Biochemist: The target is a DUF3887 domain-containing protein from a Bacteroidales bacterium: MKYILIGLFVTAIAFASCKNNTTEVAKTTDKITTINANTLADSLVYGIVTHASENIDPYENDRFKSFLQDKLISSIFEKLYEGRLKAYDFFSDKELSIKEIREIEKAKGFNRSKVGKVQFNEQWYFDKSGVLNKRVNSMTLGIESYSNQGSFTGYNALFTVKF

The starting minibinder is: NDEDLIRLASFFSAAQALFPDDPDAGIPLGPDDTIEELKERVERAMESMGEDSDAFDLLQALYDILSELEQ

Structural biologist: The structures and binding changes all come from a computer model's assessment of predicted interfaces, not from measurement.

Biochemist: The first candidate makes D4N and D57A in the binder. What do those aspartates touch?

Structural biologist: Asp4 in helix 1 and Asp57 in helix 3 have no assignable partners, since the starting design has no reliable placement. Predicted affinity is lower. The candidate is equally unsettled, so contacts offer no explanation.

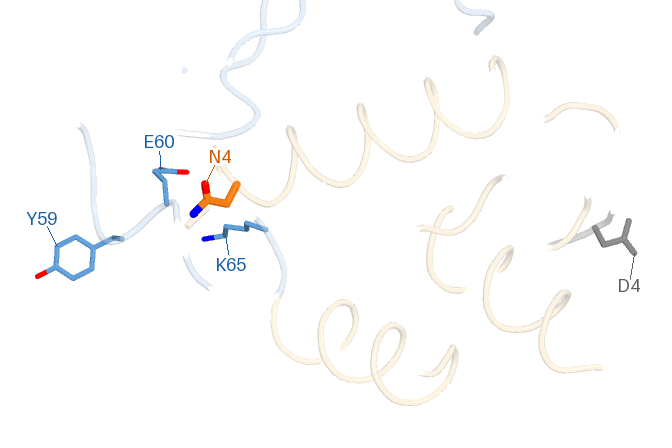
D4N near target Tyr59, Glu60 and Lys65, old binder overlaid on the new pose, with the old side chain gray, the new orange and target residues blue. These views use one predicted model apiece and draw its polar contacts as dashes; a bond that most other predictions lack is treated as absent in the text.

Biochemist: What about D4R with F11I?

Structural biologist: Both sit in helix 1, again without known partners. The pair is predicted to diminish binding, and the placement stays uncertain.

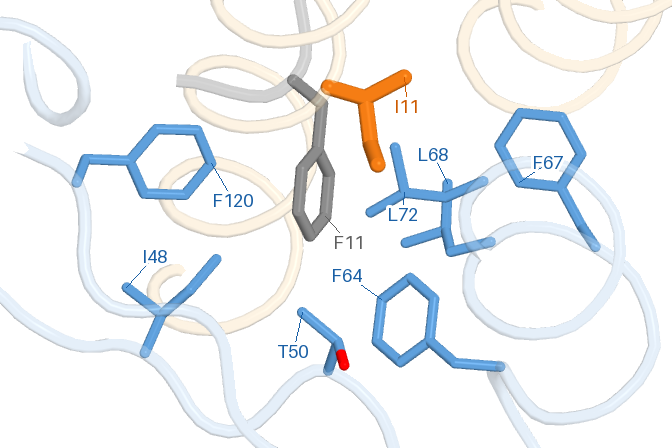
F11I amid target Phe64, Phe67, Leu72 and Phe120.

Biochemist: And A17V with L29K?

Structural biologist: Neither Ala17 in helix 1 nor Leu29 in a loop has defined contacts. The modelled interface deteriorates, with no trustworthy pose to show why.

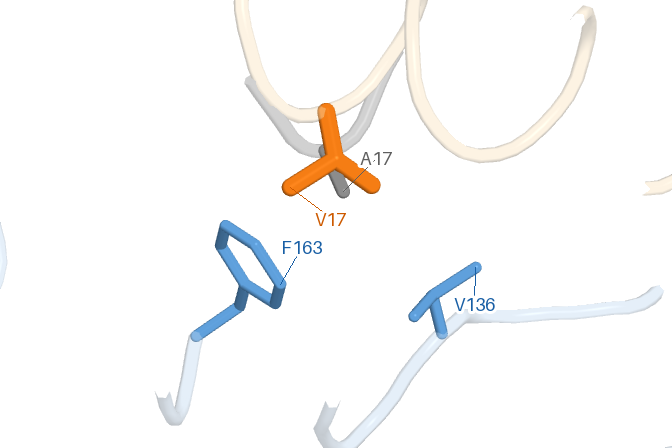
A17V beside target Val136 and Phe163.

Biochemist: How do R7Q and I27V fare?

Structural biologist: Arg7 in helix 1 and Ile27 in the loop likewise lack defined partners. Predicted affinity is much higher, and this becomes the baseline. The binder now settles: Gln7 rests on target Ile48 and hydrogen-bonds to target Lys65, while Val27 makes no consistent contact. Removing a positive charge near that lysine may help, but neither edit is tested alone.

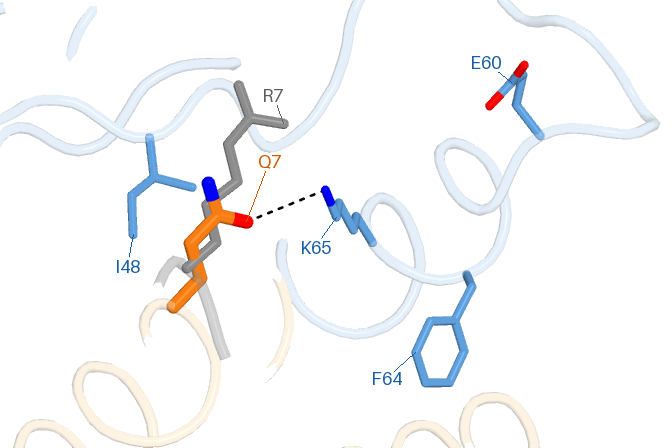
R7Q near target Ile48, Phe64 and Lys65.

Biochemist: From that baseline, what do D4R and D57I do?

Structural biologist: Asp4 forms a salt bridge with target Lys65, and Asp57 lies against target Lys71. The modelled interface deteriorates sharply, and the pose becomes unreliable. Losing two acids beside lysines is a plausible cause.

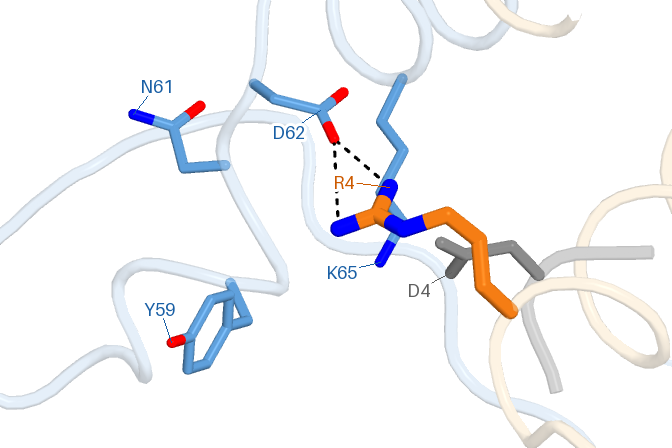
D4R near target Tyr59, Asp62 and Lys65.

Biochemist: Take A14L with E68I.

Structural biologist: Ala14 in helix 1 contacts target Met139, and Glu68 in helix 3 grazes target Phe64. Predicted affinity is much lower. Ile68 stays marginal, while Leu14 reaches the target's Leu72, Phe120, Val136, Met139 and Phe163. The binder shifts, however, and its Leu18 and Leu58 lose contacts, so leucine may be too bulky here.

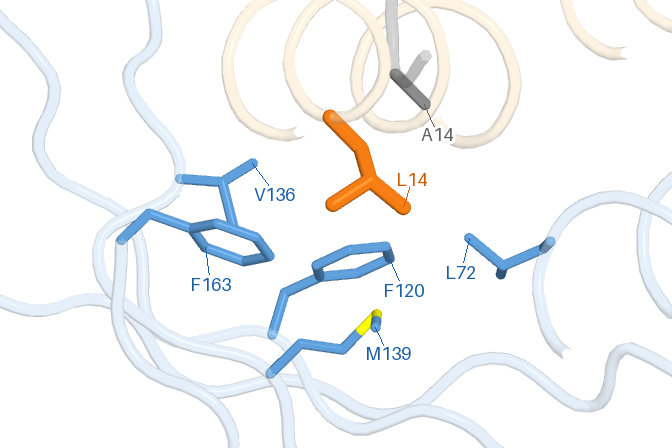
A14L among target Leu72, Phe120, Val136, Met139 and Phe163.

Biochemist: What about A9S with A14V?

Structural biologist: Ala9, also in helix 1, only brushes target Lys134, and Ala14 touches Met139. These edits are predicted to boost binding, and both join the baseline. Ser9 hydrogen-bonds to Lys134, while Val14 nestles among the target's Phe120, Val136, Met139 and Phe163. The pose shifts, adding hydrogen bonds from binder Ile6's backbone to target Tyr46 and from Gln7 to target Arg63. Both the hydroxyl and the compact hydrophobe could contribute.

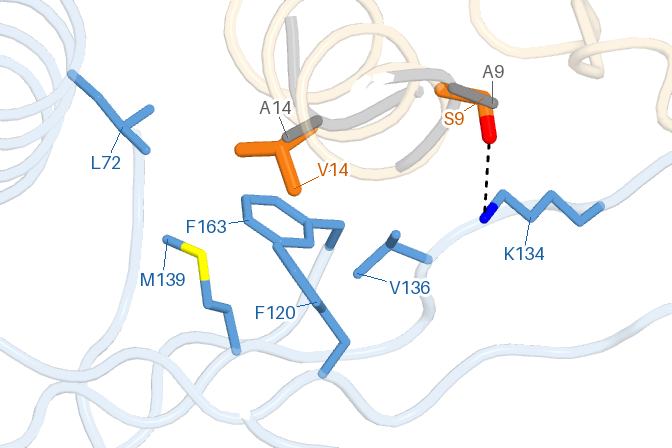
A14V and A9S with target Phe120, Lys134, Val136, Met139 and Phe163.

Biochemist: How about E3D with F11Y?

Structural biologist: Glu3 in helix 1 makes a salt bridge with target Arg63, and Phe11 sits among the target's Phe64, Leu72, Val118 and Phe120. Predicted affinity is far lower, and no dependable pose remains. The shorter acid may not reach, or the nonpolar pocket may resist a hydroxyl.

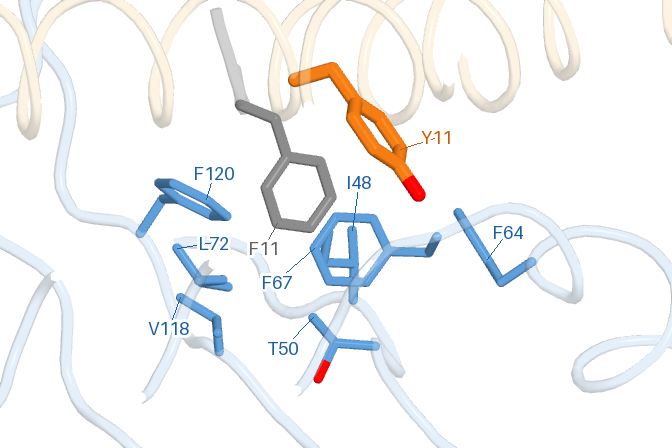
F11Y among target Phe64, Leu72, Val118 and Phe120.

Biochemist: And I6R with F19I?

Structural biologist: Ile6's backbone hydrogen-bonds to the target's Tyr46 and Lys134, while Phe19, in the loop, leans on target Lys79. The pair is predicted to diminish binding greatly. The placement becomes uncertain, perhaps because arginine brings positive charge near Lys134, though losing the phenyl ring could also matter.

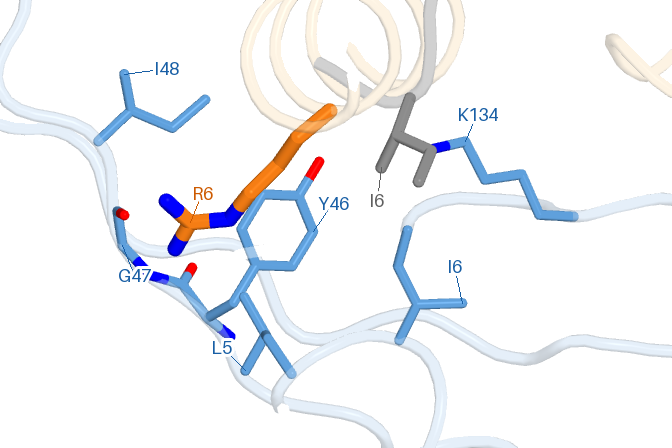
I6R, overlaid on the baseline pose, near target Tyr46, Ile48 and Lys134.

Biochemist: What does L29I do alone?

Structural biologist: Leu29 lies against the target's Trp124, Leu132 and Lys134, pairing its backbone with Leu132. The modelled interface improves, making this the baseline. Ile29 keeps all of that and adds target Asn133, while binder Phe19 picks up target Ser75. Beta-branched side chains favor extended backbones, which probably suits pairing with a target strand.

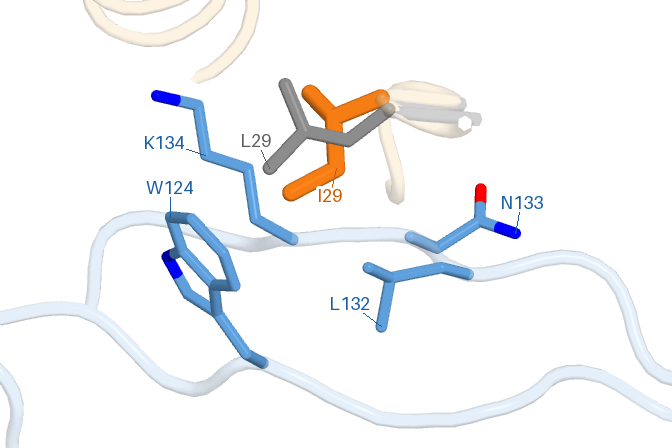
L29I against target Trp124, Leu132, Asn133 and Lys134.

Biochemist: Consider D4R with S13I.

Structural biologist: Asp4 now forms its salt bridge with target Arg63. Ser13, in helix 1, touches target Val136 and hydrogen-bonds to its backbone. Predicted affinity is lower. Arg4 bonds to Arg63's backbone and touches target Phe64, while Ile13 contacts Lys134 and Val136. These gains apparently cannot replace the salt bridge and serine's hydrogen bond.

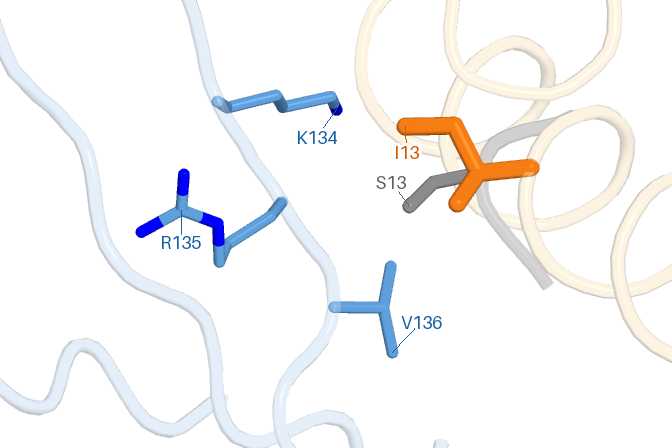
S13I beside target Lys134, Arg135 and Val136.

Biochemist: What about V14L with A25E?

Structural biologist: Val14 occupies its hydrophobic pocket, and Ala25 in the loop skims the target's Lys134 and Arg135. The modelled interface deteriorates markedly. Glu25 hardly reaches target Tyr125, Leu14 trades target Val136 for Leu72, and binder Ile6 and Ser13 lose contacts. Leucine again looks oversized, though both times it comes with another edit.

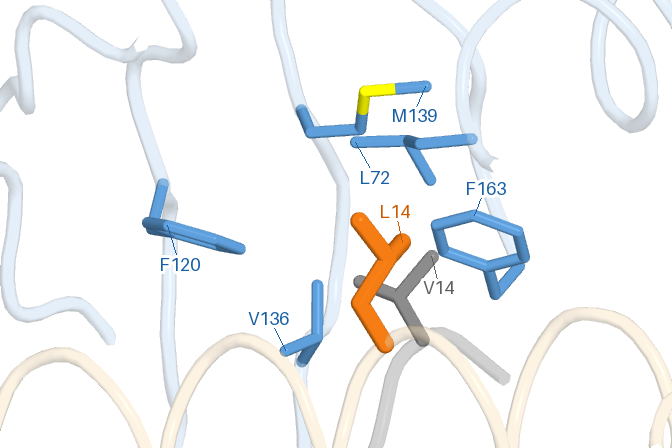
V14L among target Leu72, Phe120, Val136, Met139 and Phe163.

Biochemist: And S13I by itself?

Structural biologist: It replaces the serine bonded to target Val136's backbone. Predicted affinity is much lower. Ile13 touches the target's Lys134 and Val136 but has no hydroxyl to offer. The binder shifts and its Ile6, Val14 and Leu18 lose contacts, suggesting that a small polar residue helps seat the helix.

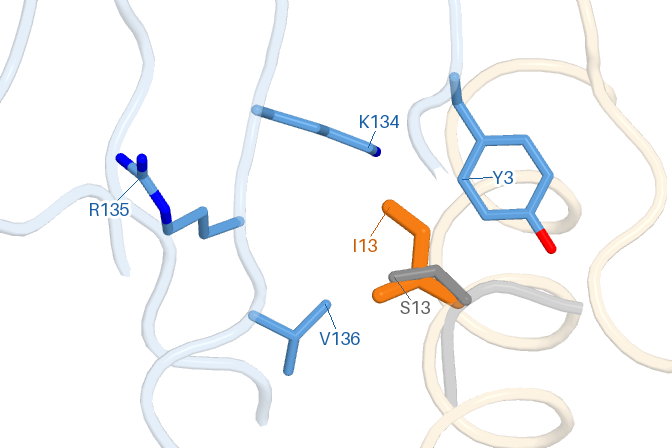
S13I near target Tyr3, Lys134, Arg135 and Val136.

Biochemist: Then D4R by itself?

Structural biologist: Asp4 is the acid paired with target Arg63. The edit is predicted to diminish binding substantially. Arg4 merely lies against Arg63, probably turning attraction into repulsion, and binder Ile6 and Leu18 lose contacts. D4R and S13I each cost more alone than together, which the contacts don't clearly explain.

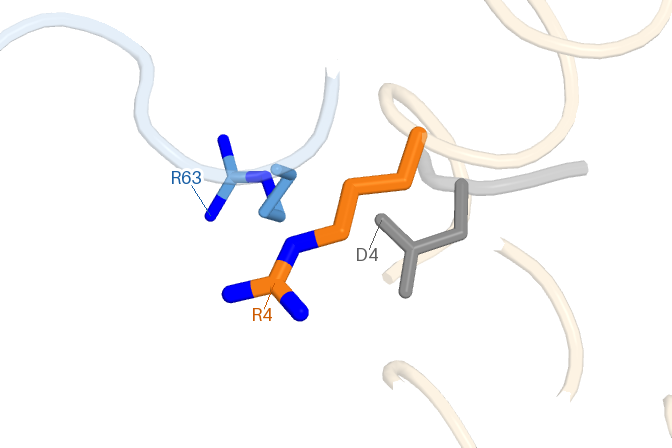
D4R beside target Arg63.

Biochemist: How do F11L and I65E fare?

Structural biologist: Phe11 in its pocket and Ile65 in helix 3 both touch target Phe64. The modelled interface deteriorates. Leu11 keeps target Phe120 and gains Ile48 and Phe67, but loses Phe64, Leu72 and Val118. Glu65 hydrogen-bonds to the target's backbone from Lys65 to Phe67, and binder Asp54 and Asp57 form salt bridges with target Lys71. Poorer pocket filling may outweigh these polar gains.

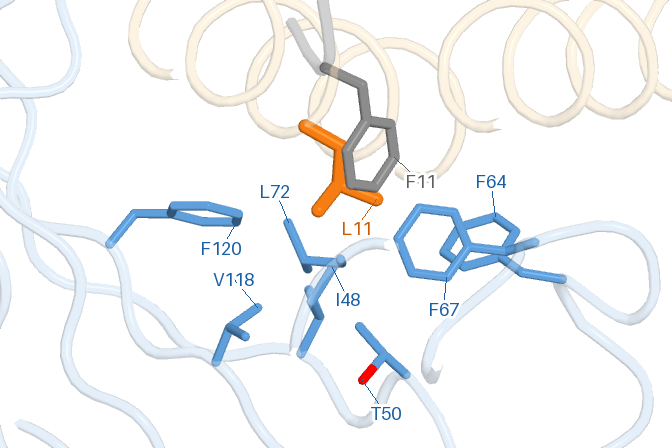
F11L among target Ile48, Phe64, Phe67, Leu72 and Phe120.

Biochemist: What happens with G26S?

Structural biologist: Gly26, in the loop, lightly brushes the target's Tyr125 and Asn133 through Arg135. Predicted affinity is lower. Ser26 finds no lasting partner, the pose shifts, and binder Val27 loses its backbone pairing with Lys134. Glycine's flexibility may let the loop meet that strand.

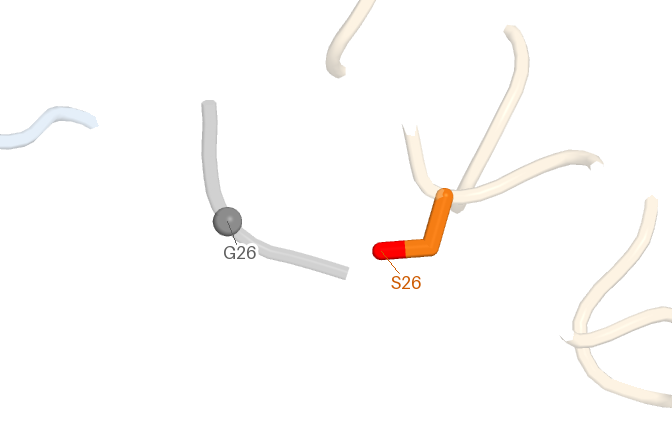
G26S, with the old binder overlaid on the new pose and no target residue near enough to draw.

Biochemist: And D24N with D57E?

Structural biologist: Asp24 in the loop grazes the target's Tyr125 and Arg135, and Asp57 rests on target Lys71. Together they are predicted to diminish binding. Asn24 has no regular contact, Glu57 scarcely meets Lys71, and Val27's backbone pairing is lost. Either the missing charge or the longer acid could be responsible.

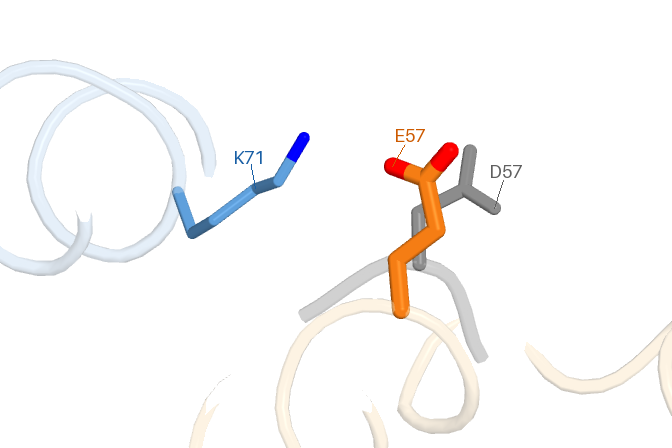
D57E beside target Lys71.

Biochemist: What about F11S with I65E?

Structural biologist: Again Phe11 fills the pocket and Ile65 touches target Phe64. The modelled interface deteriorates severely, leaving no credible pose. Since Glu65 also accompanies the milder F11L, the extra loss points to serine, which probably leaves the pocket empty.

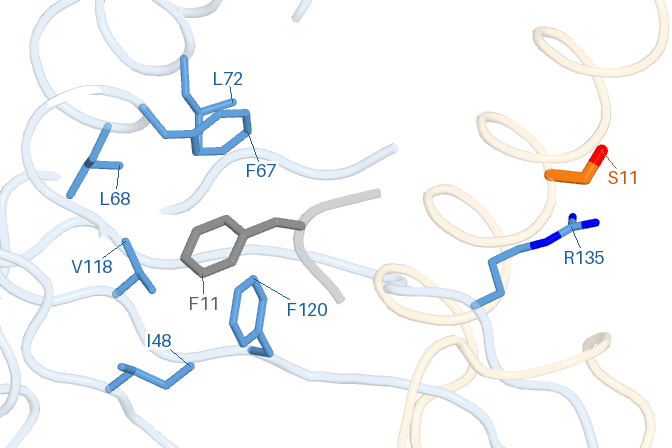
F11S, overlaid on the baseline pose, near target Phe67, Leu72, Val118 and Phe120.

Biochemist: And L8A with A17V?

Structural biologist: In helix 1, Leu8 touches target Phe64 and Ala17 touches target Phe163. Predicted affinity is lower. Both replacements keep those partners, but binder Leu18 loses target Ile76. Alanine may cover Phe64 less well, or valine may crowd its neighbors.

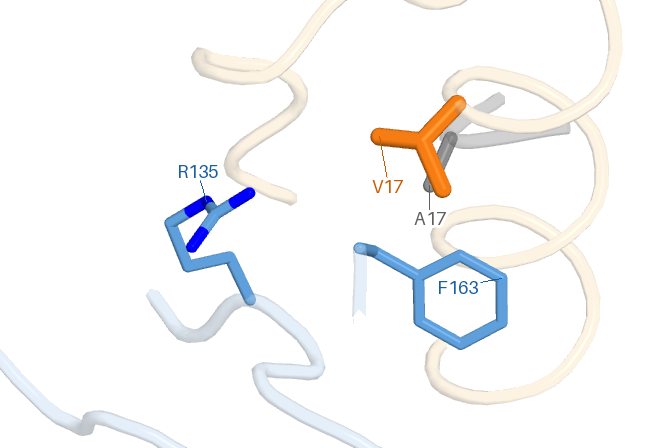
A17V near target Arg135 and Phe163.

Biochemist: Which design comes out best overall?

Structural biologist: The one carrying R7Q, A9S, A14V, I27V and L29I, with a confidently modelled interface and far higher predicted affinity than the start: NDEDLIQLSSFFSVAQALFPDDPDAGVPIGPDDTIEELKERVERAMESMGEDSDAFDLLQALYDILSELEQ

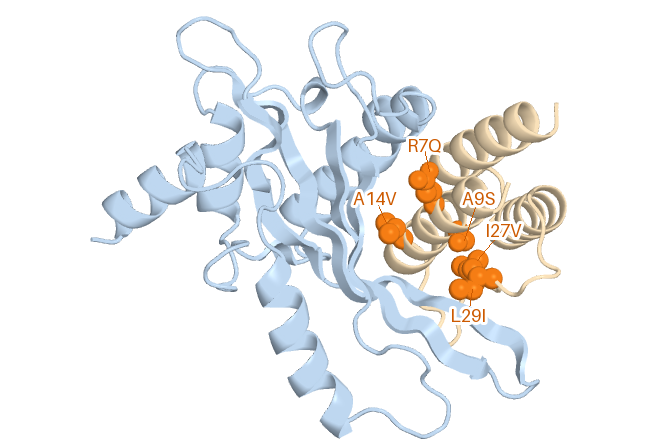
The final complex, with the target pale blue, the binder pale orange and side chains changed from the start as orange spheres.

Biochemist: So what does this target want from a binder?

Structural biologist: The predictions favor a helix with closely fitted hydrophobes: Phe11 against the target's Phe64, Leu72, Val118 and Phe120, compact Val14 by target Val136 and Met139, and Ala17 and Leu18 by target Phe163. Polar residues flank them: Asp4 and Gln7 toward target Arg63, and serines 9, 10 and 13 toward the target's Tyr46, Glu122, Lys134 and Val136 backbone.

They also favor a loop with flexible Gly26 and beta-branched Val27 and Ile29, pairing backbones with the target's Lys134 and Leu132. Helix 3 adds packing against the target's Phe64, Phe67 and Lys71.

They disfavor arginine at binder position 4, isoleucine at 13 and serine at 26. From paired edits, they also caution against leucine at 14, arginine at 6 or 7, and smaller or more polar residues at 11.